# Antibody edits at a chorismate mutase interface

The target was chorismate mutase from Erysipelotrichaceae.

Target sequence: MNLLQESRTRINEIDDQLVRLFEERMHTVENVAKYKAENNIPVFDSFREKENIEKNSAKLKDPRLRKYFEEWYQYTMEVSKEYQKDLLKRDC

Starting antibody Fv, numbered sequentially along each chain: VH: QVKLVESGGGVVQPGRSLRLSCEASGFTFSDSEMHWVRQAPGKGLEWVAVISYDGSRKYYADSVKGRFTISRDNSKNTVFMQMDSLRAEDTAVYYCHRPNYSEKDGPDYWGQGTLVTVSS VL: DIQMTQSPSTLSASVGDRVTITCRASQSVSLLLAWYQQKAGKAPKLLIYKASKLYSGVPSRFSGSGSETDFTLTISSLQPDDVATYYCQQLYGQANTFGQGTKVEIK

Every structure here, and every gain, loss or lack of change in binding, was computed rather than measured.

## The light-chain loops and CDR-H2

The first variant, light-chain S30Y+G93W, was predicted to bind more weakly than the starting design. Ser30 in CDR-L1 had hydrogen-bonded to target Gln74, and the backbone of Gly93 in CDR-L3 to target Lys50. The variant could not be placed reliably on the target. Large aromatics may have crowded these sites, though neither edit was tested alone.

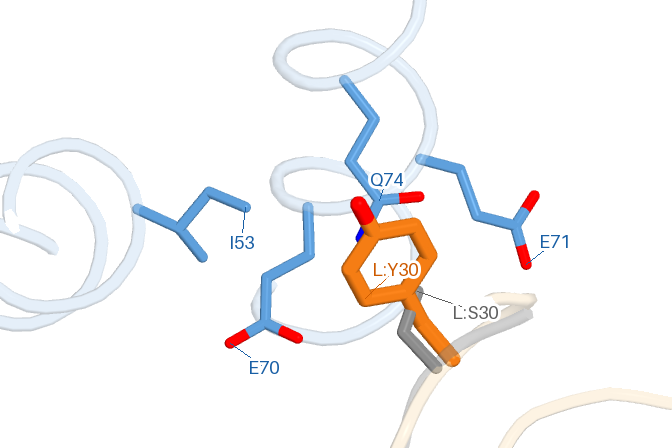
Light-chain S30Y, laid onto the earlier pose near target Glu70, Glu71 and Gln74, with the old side chain gray, the new one orange and target residues blue. Only one of the repeated predictions is pictured each time, with dashes for its possible hydrogen bonds; some don't hold up in repeat predictions, and the text doesn't count them.

Heavy-chain S52R was predicted to bind more tightly and became the working design. Ser52 in CDR-H2 had rested against target Phe47. Arginine kept that contact and added a salt bridge to target Asp45, while heavy-chain Glu33 and Tyr59 joined in around Phe47 and Tyr53 reached Asp45. Arginine probably suited the site because its long stem can lie against a ring while its positive tip reaches a neighboring acid.

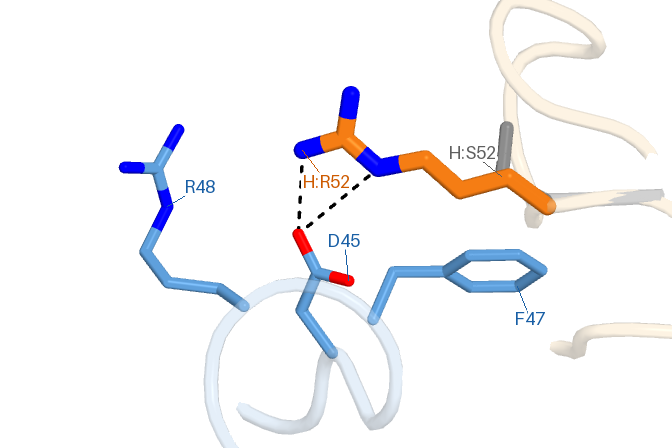
Heavy-chain S52R with target Asp45, Phe47 and Arg48.

With heavy-chain Y53F+D105L, the prediction was for weaker binding than the working design. Phe53 preserved the tyrosine's contacts with target Pro42 and Asp45 and added Ile41. In CDR-H3, Leu105 still met target Phe44 but could not form the aspartate's salt bridge to Lys81. Heavy-chain Glu33 also left target Phe47. Losing the bridge plausibly outweighed removing a repulsion between Asp105 and target Glu49, although the missing tyrosine hydroxyl could have mattered too.

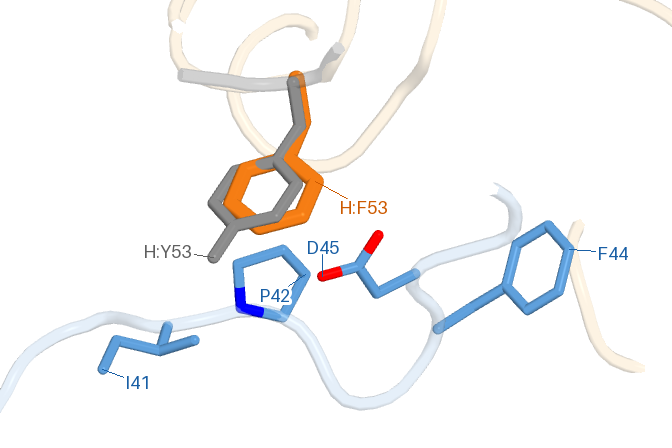
Heavy-chain Y53F with target Ile41, Pro42, Phe44 and Asp45.

Heavy-chain R52T + light-chain L91I was predicted to bind far more weakly, and its pose was uncertain. Threonine lacks the charge and reach that let Arg52 pair with target Asp45. Leu91 in CDR-L3 had bonded to target Lys50 through its backbone, which a side chain branching closer to the main chain might have disturbed.

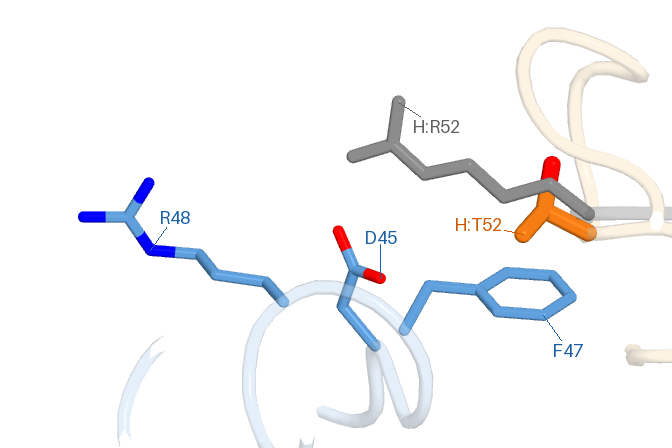
Heavy-chain R52T beside target Asp45, Phe47 and Arg48.

## CDR-L3 and the contacts around Pro42 and Phe47

On its own, light-chain Y92Q was predicted to bind more weakly. Tyr92 had both leaned on target Glu70 and hydrogen-bonded to it, whereas glutamine only grazed target Lys50 and Gln74. Heavy-chain Glu33 lost its contact with target Phe47 as well. Hydrogen-bonding ability alone was apparently insufficient here: the ring probably supplied surface and held the hydroxyl in position.

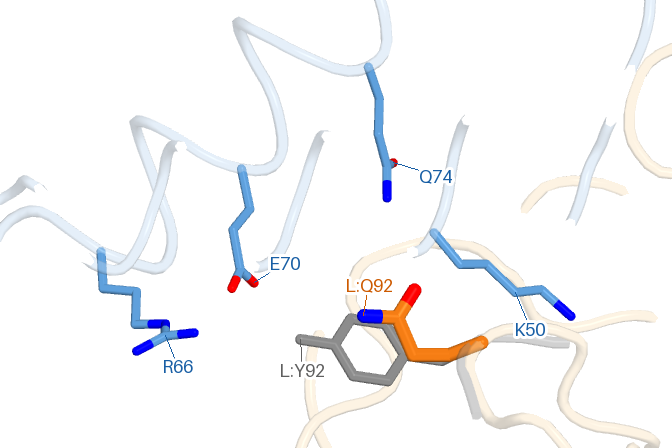
Light-chain Y92Q among target Lys50, Arg66, Glu70 and Gln74.

Heavy-chain D31T+V50L came next and was predicted to bind much more weakly. Asp31 in CDR-H1 had touched target Pro42, and Val50 in CDR-H2 had sat against target Phe47. No dependable pose emerged to show what replaced those contacts. Leucine may have been too large beside Phe47, but that remained a guess.

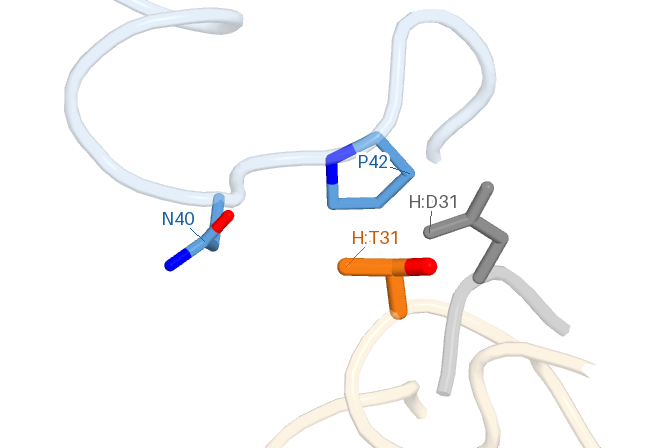
Heavy-chain D31T near target Asn40 and Pro42.

Heavy-chain Y53R + light-chain L91Y was also predicted to bind far more weakly, again without a trustworthy pose. The edits exchanged the ring lying on target Pro42 and Asp45 for a flexible cation, and added bulk where the light-chain backbone met target Lys50. Either could have unsettled the fit.

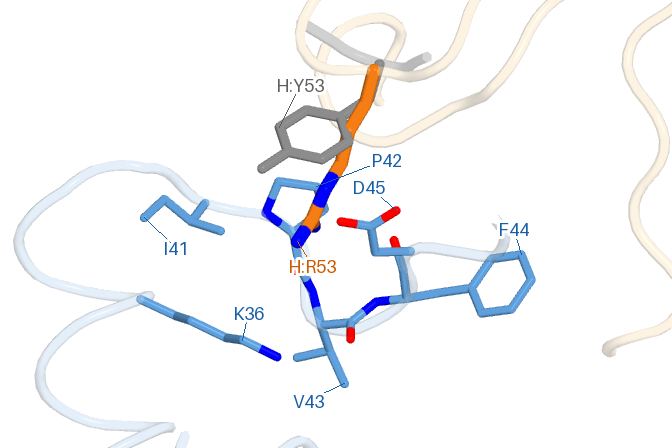
Heavy-chain Y53R, laid onto the earlier pose near target Lys36, Pro42 and Asp45.

For heavy-chain D31L+V50A, predicted binding was weaker. Leu31 extended the contact from target Pro42 to Asn40 and Ile41, but Ala50 hardly reached Phe47. Farther away, light-chain Leu31 gained target Tyr75, heavy-chain Lys104 lost its links to target Glu82 and Lys85, and heavy-chain Asp105 left target Phe44. The added surface seemingly did not repay looser packing at Phe47 and along CDR-H3.

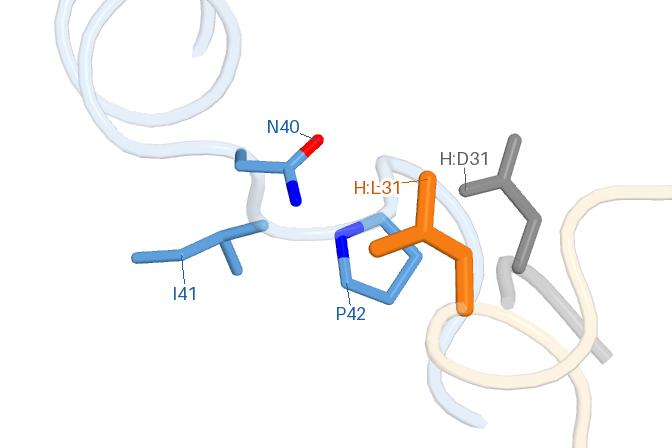
Heavy-chain D31L with target Asn40, Ile41 and Pro42.

Heavy-chain R52S + light-chain N96A was predicted to bind far more weakly. Serine still touched target Phe47, but the Asp45 salt bridge vanished, along with the heavy-chain Glu33, Tyr53 and Tyr59 contacts that had arrived with arginine. In CDR-L3, Asn96 had only brushed target Lys50, and alanine made no lasting contact. The reversion likely explained part of the drop, and Asn96 may also have supported its loop.

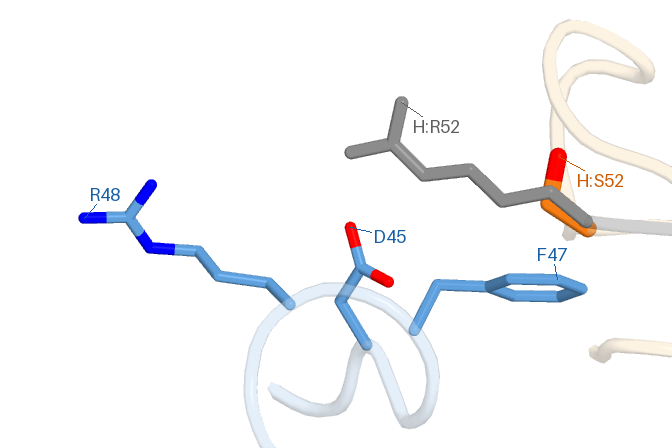
Heavy-chain R52S beside target Asp45, Phe47 and Arg48.

## CDR-H1 and CDR-H3

Heavy-chain D31N+Y101L gave a prediction of much weaker binding. Asn31 touched target Pro42 just as aspartate had. Tyr101 in CDR-H3 had covered target Phe44 and Ser46 and hydrogen-bonded to Lys50, and leucine retained only Phe44. Heavy-chain Asp105 moved away from target Glu49 and lost its Lys81 bridge, while light-chain Leu31 lost target Glu71. The contacts pointed toward position 101, where leucine offered neither a ring nor a hydroxyl.

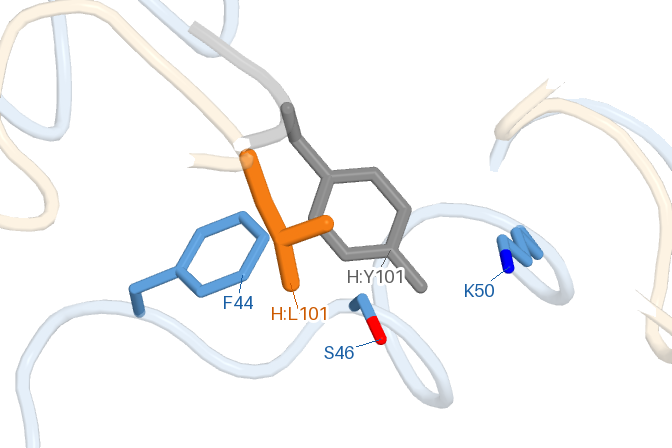
Heavy-chain Y101L with target Phe44, Ser46 and Lys50.

Heavy-chain D31H + light-chain Q94H was predicted to bind more tightly, and both edits entered the working design. His31 kept target Pro42, settled against Asn40, and hydrogen-bonded to that residue's side chain and backbone. In CDR-L3, Gln94 had skimmed target Phe47 and Lys50, while His94 had no consistent partner. His31 looked the likelier contributor, since a polar ring can both pack and bond to an exposed loop, but this variant did not separate the edits.

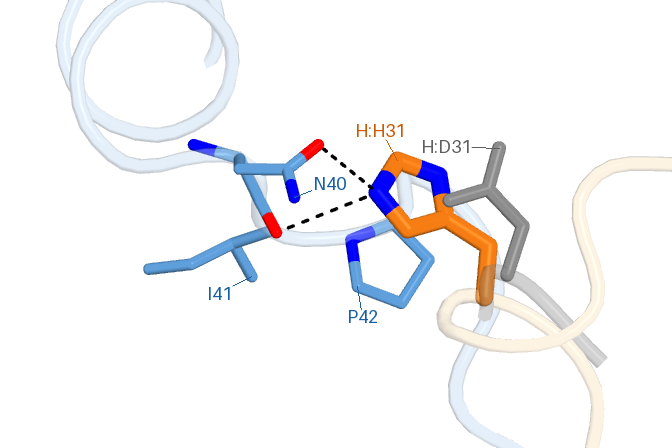
Heavy-chain D31H with target Asn40, Ile41 and Pro42.

Against this new working design, heavy-chain Y101W+D105A was predicted to bind far more weakly. Tryptophan held target Phe44 but gave up Ser46 and Lys50, so a larger ring did not reproduce the tyrosine's role. Ala105 lost both Phe44 and the salt bridge to target Lys81, and heavy-chain Lys104 no longer paired with target Glu82. Much of the polar anchoring of CDR-H3 had gone at once.

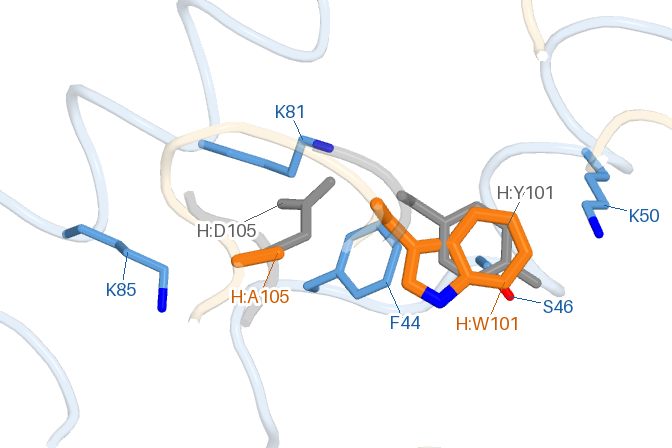
Heavy-chain Y101W+D105A with target Phe44, Ser46, Lys50, Lys81 and Lys85.

Heavy-chain Y53H+Y101M was likewise predicted to bind much more weakly. His53 kept target Pro42 but not Asp45, and Met101 kept only target Phe44. Heavy-chain Ser102 found a hydrogen bond to target Glu78, but the salt bridges to target Lys81 and Glu82 disappeared. Leucine, tryptophan and methionine at 101 had all lost Ser46 and Lys50, suggesting that tyrosine's shape and hydroxyl mattered together.

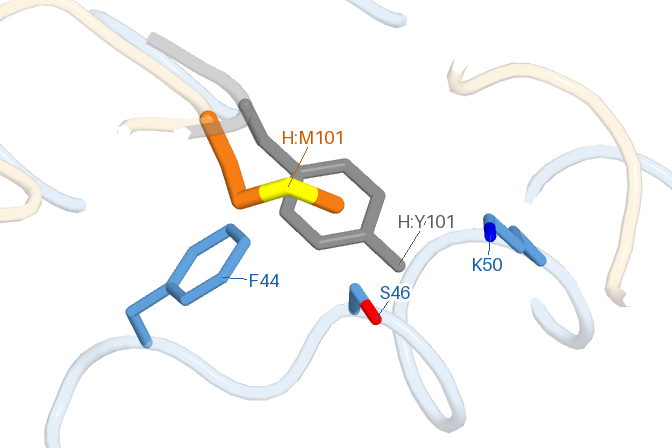
Heavy-chain Y101M with target Phe44, Ser46 and Lys50.

## The Gln74 side and the heavy-chain loops

Light-chain L32E+G93A was predicted to bind about as tightly as the working design and was not kept. Glu32 in CDR-L1 only grazed target Gln74, as leucine had, and Ala93 preserved the backbone bond to target Lys50. Light-chain Ser30 lost its bond to Gln74. Heavy-chain Ser102 gained one to target Glu78, while heavy-chain Asp105 drew closer to target Lys81 and, unfavorably, Glu78. These shifts may have canceled out.

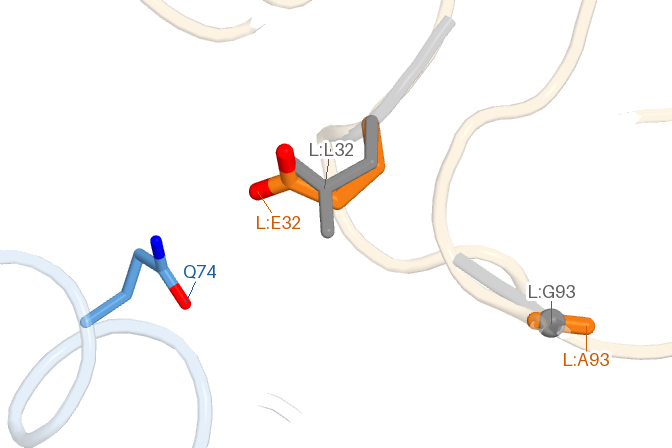
Light-chain L32E+G93A with target Gln74.

Heavy-chain N100G + light-chain L32Q was predicted to bind more tightly and was carried forward. Neither asparagine nor glycine at 100 made steady contact, and Gln32 remained at the fringe of target Gln74. Heavy-chain Lys104 even lost its bridge to target Glu82, and light-chain Ser30 its bond to Gln74. The contacts did not explain the gain, though glycine might have eased the backbone next to Tyr101.

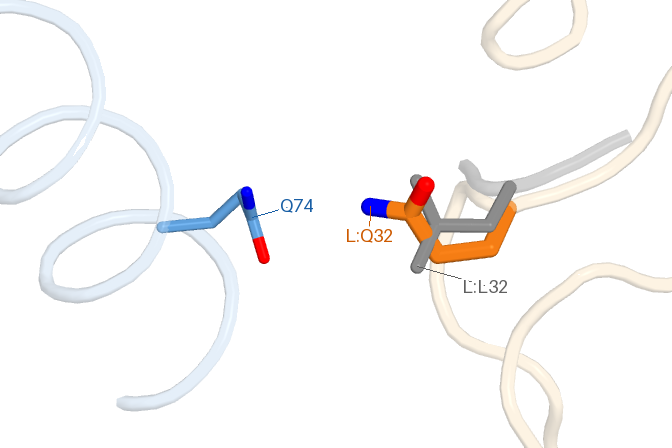
Light-chain L32Q beside target Gln74.

Heavy-chain H31D+R52S restored two starting residues and was predicted to bind more weakly. Asp31 kept only target Pro42, losing the hydrogen bonds to Asn40. Ser52 kept target Phe47 but lost Asp45, as did heavy-chain Tyr53. The bridge from heavy-chain Lys104 to target Glu82 returned, apparently without compensating.

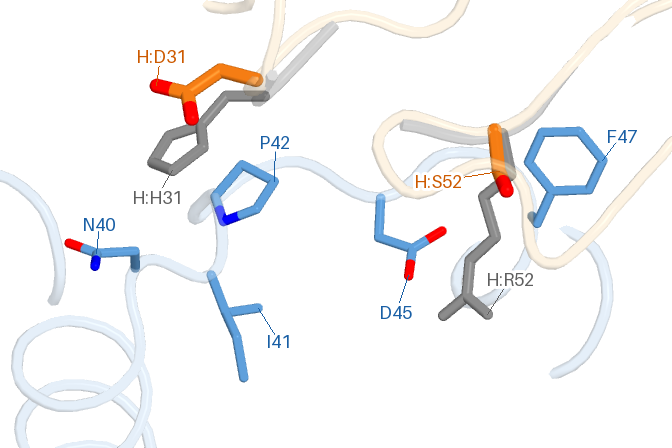
Heavy-chain H31D+R52S with target Asn40, Ile41, Pro42, Asp45 and Phe47.

## What this target wants from a binder

The best design combined heavy-chain D31H+S52R+N100G with light-chain L32Q+Q94H. It had a confidently modelled interface, in which light-chain His94 now lay against target Lys50, and was predicted to bind far more tightly than the start.

Final sequence: VH: QVKLVESGGGVVQPGRSLRLSCEASGFTFSHSEMHWVRQAPGKGLEWVAVIRYDGSRKYYADSVKGRFTISRDNSKNTVFMQMDSLRAEDTAVYYCHRPGYSEKDGPDYWGQGTLVTVSS VL: DIQMTQSPSTLSASVGDRVTITCRASQSVSLQLAWYQQKAGKAPKLLIYKASKLYSGVPSRFSGSGSETDFTLTISSLQPDDVATYYCQQLYGHANTFGQGTKVEIK

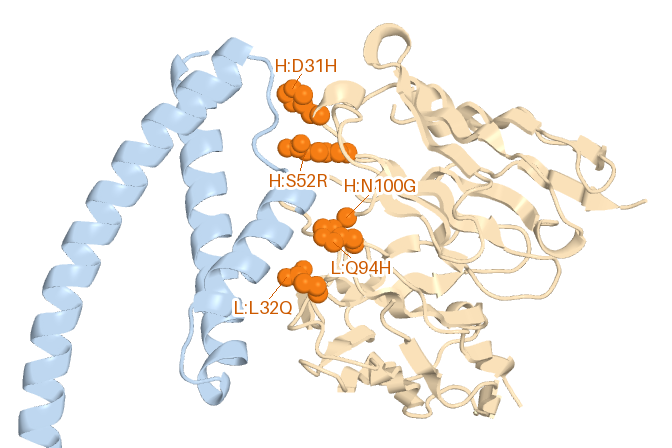
The final complex, with the target pale blue, the antibody pale orange and side chains that differ from the start as orange spheres.

The predictions favored a heavy chain that combined packing with polar bonds from target Asn40 through Phe47. The clearest case was a long, positive arginine at 52, spanning Asp45 and Phe47. With less certainty, because their edits came in pairs, they favored histidine at 31 for Asn40, tyrosine at 53 for Pro42 and Asp45, and a medium-sized valine at 50 for Phe47. In CDR-H3 they favored tyrosine at 101 for Phe44, Ser46 and Lys50, and an acid at 105 for Lys81.

On the light chain, they favored Tyr92 against target Glu70 and intact backbone bonds from positions 91 and 93 to target Lys50. Light-chain position 32 appeared to tolerate polar side chains.

The changes to avoid, by these predictions, were shortening heavy-chain Arg52, replacing light-chain Tyr92 with glutamine, and giving up the polar groups of heavy-chain Tyr101 and Asp105. Bulky aromatics at light-chain 30, 91 and 93 also warranted caution, although each was tried only alongside another edit.